# A nanobody against an ABM domain-containing protein

The target is an ABM domain-containing protein. Its site combines a largely hydrophobic helical surface with neighbouring strands, and the binder is a nanobody (VHH).

Target sequence: MYLYVVKWNIHPDKLDAYLNWLNGVIPRTLGIPGVVEFRGYRGLLGASQIVATYEFASLLDWSAWFTHEDNQKVLSELYGVSLNAVGELWGPSPAVPAPIRPGK

Starting nanobody: QWQLVESGGGLVQAGGSLRLSCTASGFTFPPDIMGWYRQTAGNEREWVALITSDGSTEYADSVKGRFTISRDNAKNTVYLQMNSLKPEDTAVYYCTALVWDGRRLGHRYWGQGTPVTVSS

The two are predicted to dock like this:
Amino acid sequence: MYLYVVKWNIHPDKLDAYLNWLNGVIPRTLGIPGVVEFRGYRGLLGASQIVATYEFASLLDWSAWFTHEDNQKVLSELYGVSLNAVGELWGPSPAVPAPIRPGK
Amino acid sequence: QWQLVESGGGLVQAGGSLRLSCTASGFTFPPDIMGWYRQTAGNEREWVALITSDGSTEYADSVKGRFTISRDNAKNTVYLQMNSLKPEDTAVYYCTALVWDGRRLGHRYWGQGTPVTVSS
């Protein structure tokens, strides 16, 4: 499984624009095939106020999703309503290839 | 500034072979992921193969066992060896690069495309 992680802060001078943008974002990104799971997080400690994660079964599935015109437009719009936006793509660790659940 | 230059396309009979090349230049860092996608006359787009900087490869099911992607880091060049070509492989093939330059979301780049026609 591959994880695309997007982190950002809301632009303090563009809150209304950000909230309007946010209202339509999830259907636009999840309307594109390939996403196995989407999660949103709020920052409680650290540099980023918002984290979103997109999980993919393969690198090809992520690449098709990432480069799709609708998703590229969403990512471009994010630059306009956020600060310090960054994306990361994480692949399986050879040392920890499967999840470990403690207490089993 | 940056460039992706494809070559190696053309006309070939079914069952034949072609080797596509794509040379990357003008990037601050070597591209993290390079690969190929194709677009048919019906505007269907398909990602056919990717290669990571550590050499990991992935292929679309439609090309597995027939196409091989490879990378020559000394030349900043990625290759697509296409064997056992079928008429359904007819498309414009685009080289792509995905680049991270620090605190960004990642950037996609692609070239002008190289046409491949497979006659039956």
């Amino acid at each position: 499984m591959y994880l695309y992680v997007v982190k950002w802060n809301i632009h303090p001078d563009k809150l209304d624009a950000y909230l309007n943008w946010l209202n339509g974002v999830i259907p636009r990104t999840l309307g594109i095939p390939g996403v196995v799971e989407f999660r949103g997080y709020r920052g409680l400690l650290g540099a980023s106020q918002i984290v979103a994660t997109y999980e993919f079964a393969s690198l090809l599935d992520w690449s098709a999703w990432f480069t799709h015109e609708d998703n590229q437009k969403v990512l471009s719009e994010l630059y306009g309503v956020s600060l310090n936006a960054v994306g990361e793509l994480w692949g399986p660790s050879p040392a920890v290839p499967a999840p470990i659940r403690p207490g089993k | 500034q940056w460039q992706l230059v494809e070559s190696g396309g053309g006309l070939v009979q079914a069952g034949g072979s072609l080797r596509l090349s794509c040379t990357a230049s003008g990037f601050t860092f070597p591209p993290d992921i390079m690969g190929w996608y194709r677009q048919t006359a019906g505007n269907e787009r398909e990602w056919v193969a990717l290669i990571t900087s550590d050499g990991s490869t992935e292929y679309a099911d439609s090309v597995k066992g027939r196409f091989t992607i490879s990378r020559d880091n000394a030349k900043n060049t990625v290759y697509l060896q296409m064997n056992s070509l079928k008429p359904e492989d007819t498309a414009v093939y685009y080289c792509t690069a995905l680049v991270w330059d620090g605190r960004r979301l990642g950037h996609r780049y692609w070239g002008q495309g190289t046409p491949v026609t497979v006659s039956s």

Residues are numbered sequentially along each chain, not by an antibody scheme. Every effect described here comes from a computed assessment of a predicted structure, so neither structures nor outcomes are measured. Each candidate is made from the parent sequence, the best design up to that point.

## CDR2 and the start of a target helix

The first candidate, E58D in CDR2, is predicted to improve binding. Both acids hydrogen-bond to the backbone of target L59 and L60, where a helix begins. Aspartate trades a bond to target Y2 for one to target S58, while binder W100 gains contact with target F66. Exposed backbone NH groups at a helix start suit a carboxylate, and the shorter side chain may hold it there more steadily. D58 is carried forward.

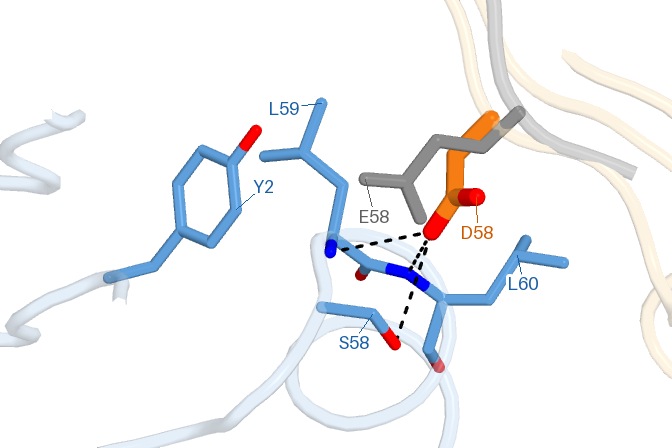
E58D beside target Y2, S58, L59 and L60, with the old side chain gray, the new one orange and target residues blue. Throughout, dashed lines are the polar contacts of just the one model drawn; only those that persist from model to model count as bonds in the text.

D58N brings a large predicted loss. The nanobody can no longer be placed reliably on the target. Since asparagine nearly matches aspartate in shape, the missing charge or oxygen acceptor is the likely cause.

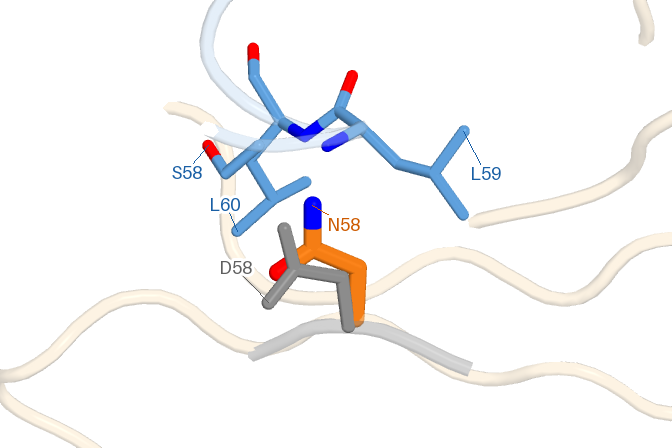
D58N laid onto the parent's pose, with target S58, L59 and L60.

## CDR3 between helix and strand

With L105Y in CDR3, the modelled interaction gets weaker. Leucine nestles against target L75, Y79, A85 and V86, and its backbone hydrogen-bonds to target Y4 and Y79. Tyrosine contacts target F66 instead. Binder W100 also loses packing, and binder R104 its backbone bond to target G87, suggesting that the larger ring displaces the loop.

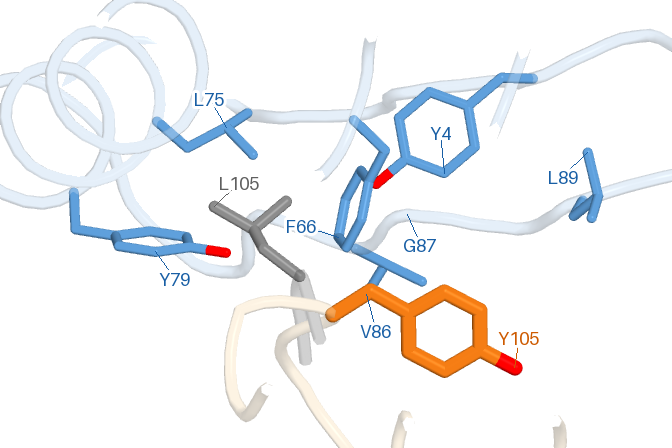
L105Y with target Y4, F66, L75, Y79, V86, G87 and L89.

## CDR2 around target L59

D58P is predicted to impair binding severely, and no dependable pose emerges. Proline cannot make aspartate's side-chain bonds to the helix start, and it may also distort the binder's backbone.

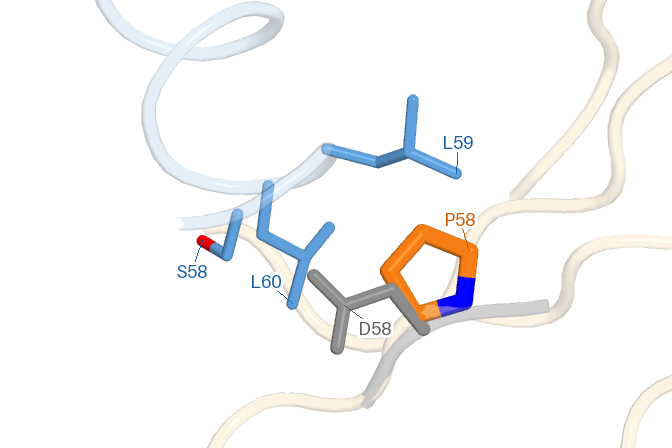
D58P laid onto the parent's pose, with target S58, L59 and L60.

S56L leaves predicted binding about the same. Serine only grazes target L59, whereas leucine rests against it, but binder W100 loses contact with target W62 and F66. These differences may cancel or simply matter little. The parent sequence keeps S56.

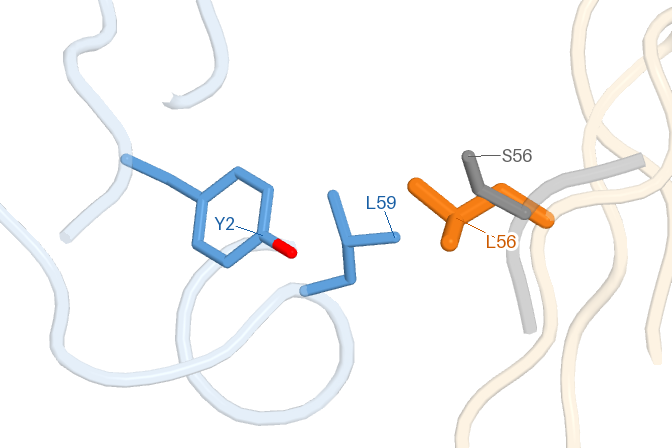
S56L with target Y2 and L59.

For D58H, the modelled interaction becomes much weaker. The binding geometry is uncertain, but a bulky, mostly neutral ring is plausibly a poor substitute for a carboxylate facing backbone NH groups.

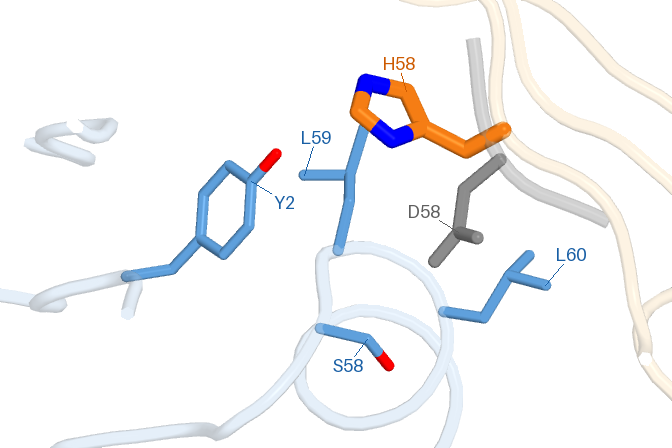
D58H with target Y2, S58, L59 and L60.

T52Y gives a large predicted loss. Threonine only brushes target L59, yet with tyrosine the complex has no reliable arrangement. The contacts do not explain this, though there may be too little room for a ring.

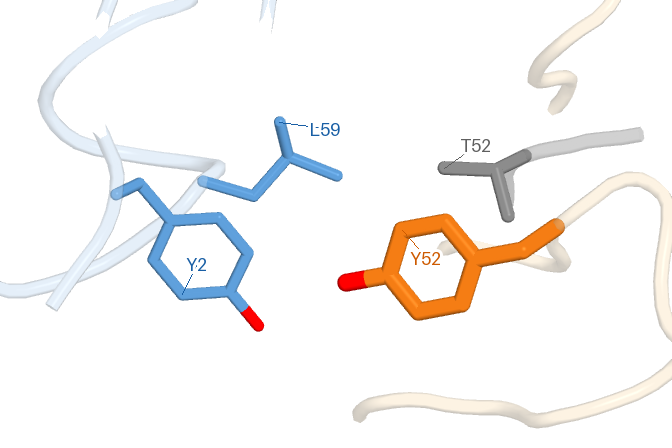
T52Y with target Y2 and L59.

D58R is predicted to impair binding greatly. No convincing pose remains, probably because a long, positive side chain is mismatched to the partial positive charge of the helix start.

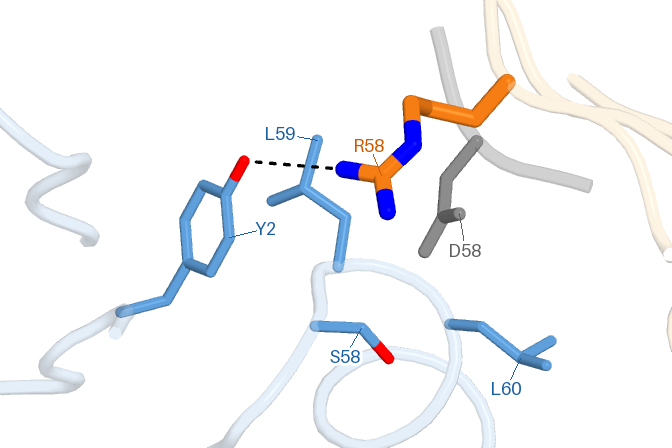
D58R with target Y2, S58, L59 and L60.

## CDR3 across the helical face and strands

W100Y makes no appreciable difference to predicted binding. Tryptophan touches target W62 and F66 and hydrogen-bonds to the backbone of target G87, while tyrosine merely skims target V86 and G87. Binder W47 and R108 also lose bonds to target T67, and R108 its packing against target Q72. These contacts appear dispensable here, and the parent sequence retains W100.

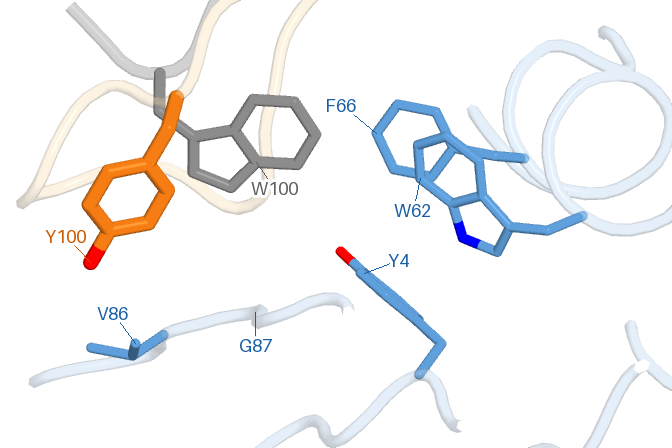
W100Y with target Y4, W62, F66, V86 and G87.

L98F yields a predicted gain. Leucine lies against target W62 and F66, and phenylalanine keeps both while reaching target S63 and T67. Broader coverage of this aromatic helix face seems to outweigh the loss of bonds from binder W47 to target T67 and binder D58 to target S58, and of binder W100's packing against target W62. F98 joins the parent sequence.

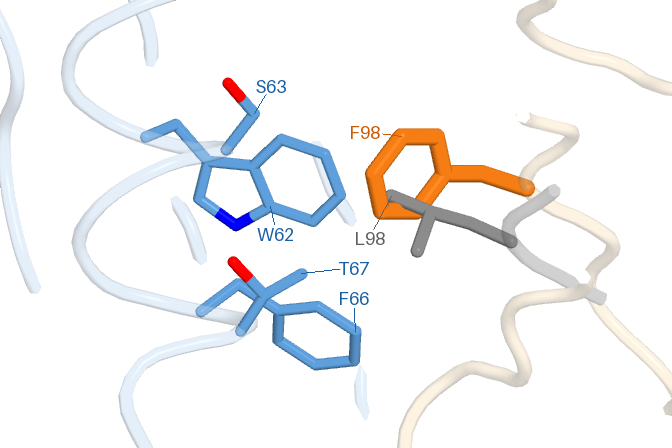
L98F with target W62, S63, F66 and T67.

L105E makes the modelled interaction far weaker. Glutamate hydrogen-bonds to target Y4 and Y79 and touches target Y79 and G87, but gives up leucine's contacts with target L75, L78, A85 and V86. Polar bonds apparently cannot repay the lost packing and the cost of putting a charge in an oily patch.

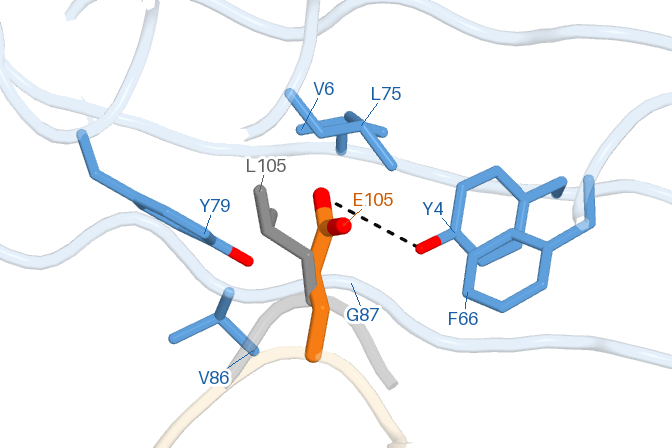
L105E with target Y4, V6, F66, L75, Y79, V86 and G87.

## The edges of the interface

F29Y+R108I is predicted to improve binding. Binder position 29, in CDR1, has no persistent target contact with either ring. In CDR3, arginine touches target T67 and Q72 and hydrogen-bonds to the latter, while isoleucine keeps only the T67 contact. A compact nonpolar side chain may be cheaper to immobilize there, but neither change is tested alone, so the credit cannot be assigned. Both are carried forward.

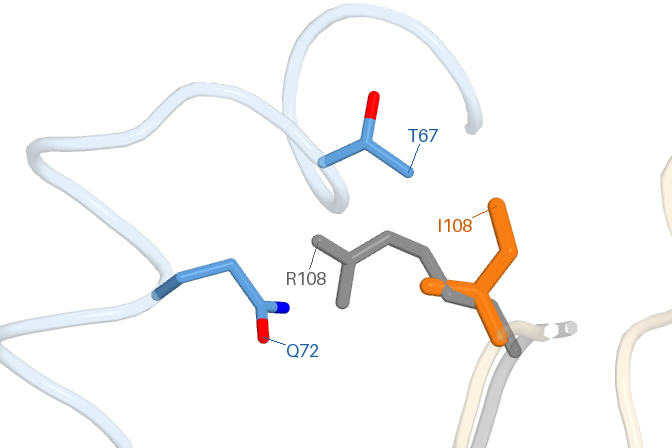
R108I with target T67 and Q72.

With Y59F in CDR2, the modelled interaction is essentially unchanged. Either ring makes only glancing contact with target L60, so the hydroxyl seems to contribute little. Binder Y59 stays.

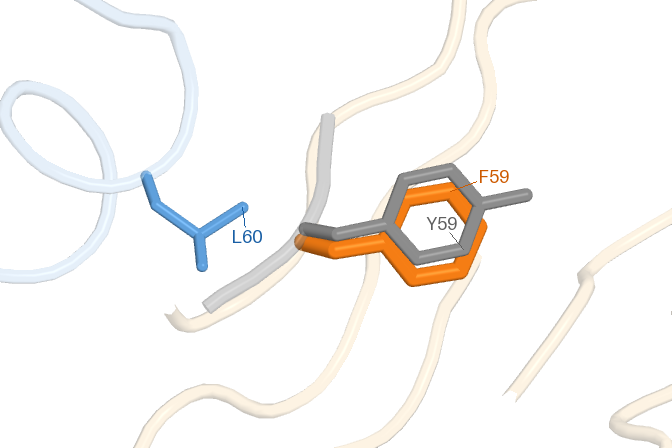
Y59F with target L60.

## The helix start and the strand edge

D58Q+R104A produces a predicted loss. Glutamine keeps the bond to the backbone of target L59 and reaches target Y2 and S58, but the bond to target L60 disappears, as does binder W47's packing there. Alanine preserves the backbone bond to target G87 and adds contact with target V86. Losing the carboxylate is the likelier cause, given the other results at binder position 58, although this pair cannot prove it.

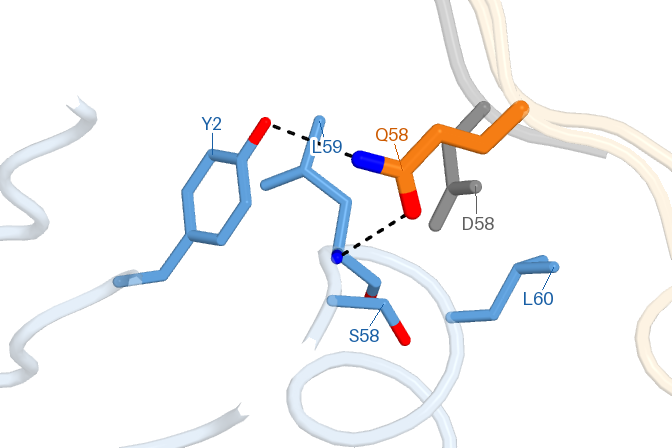
D58Q with target Y2, S58, L59 and L60.

D58L weakens the modelled interaction sharply, leaving no trustworthy pose. Although target L59 and L60 are hydrophobic, their backbone presumably needs a hydrogen-bond acceptor, which a leucine side chain lacks.

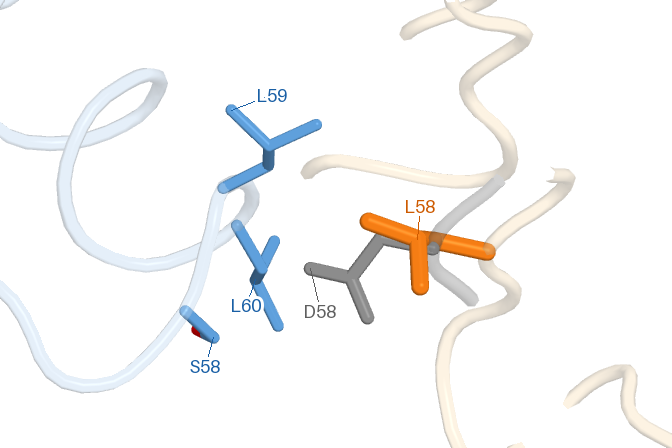
D58L with target S58, L59 and L60.

## Packing along the target helix

The candidate L50W+F98S shows a large predicted loss. In the parent sequence, L50 of CDR2 lies against target L59 and L60, and F98 covers the adjoining helix face. The candidate cannot be positioned with confidence. Tryptophan may crowd the target's leucines, serine may leave a gap, or both.

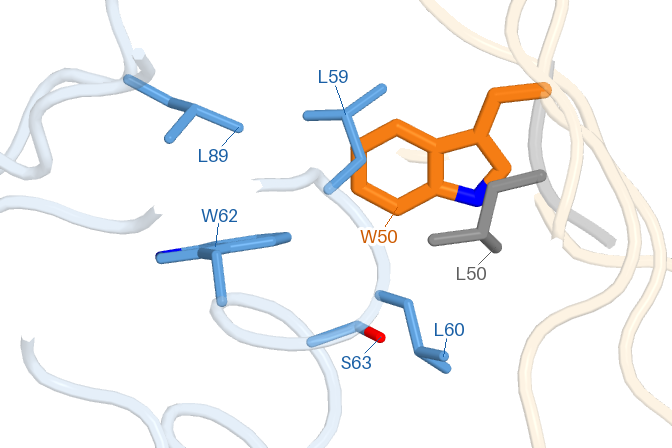
L50W with target L59, L60, W62, S63 and L89.

L50K is predicted to impair binding severely. Its pose is unresolved, plausibly because lysine brings a charge to the spot where leucine meets the nonpolar side chains of target L59 and L60.

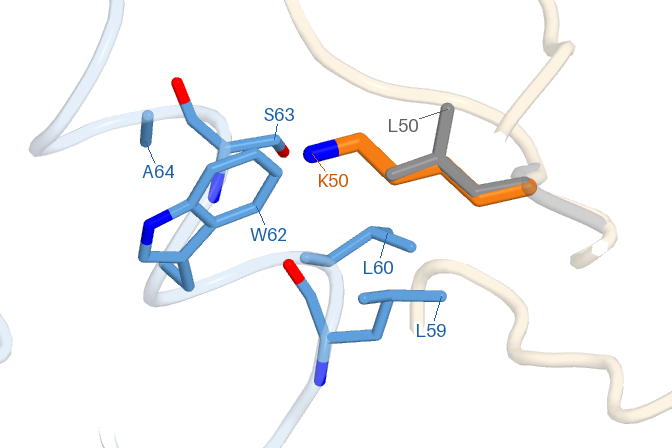
L50K laid onto the parent's pose, with target L59, L60, W62, S63 and A64.

## The whole interface

The best design carries F29Y+E58D+L98F+R108I. Its predicted binding is far stronger than that of the starting nanobody, and its interface is modelled with moderate confidence.

Final nanobody: QWQLVESGGGLVQAGGSLRLSCTASGFTYPPDIMGWYRQTAGNEREWVALITSDGSTDYADSVKGRFTISRDNAKNTVYLQMNSLKPEDTAVYYCTAFVWDGRRLGHIYWGQGTPVTVSS

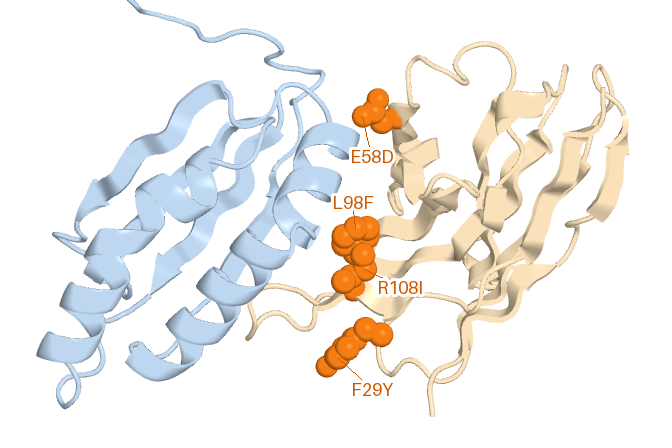
The final complex, with the target pale blue, the binder pale orange and side chains that differ from the start as orange spheres.

The predictions favor a short acid at binder position 58, facing the backbone of target L59 and L60. Glutamate serves less well than aspartate, and asparagine, proline, histidine, arginine and leucine are strongly disfavored. They also favor well-fitted hydrophobic packing: leucine at binder 50 against those target leucines, phenylalanine at 98 across target W62 and F66, and leucine at 105 among target L75, Y79, A85 and V86. Framework W47, never varied, lies along the helix, and the backbone of binder 104 pairs with target G87.

Isoleucine at binder 108 is favored in combination with tyrosine at 29, while positions 56, 59 and 100 tolerate the replacements tried without benefit. The predictions argue against lysine at 50, glutamate at 105, and tyrosine at either 52 or 105.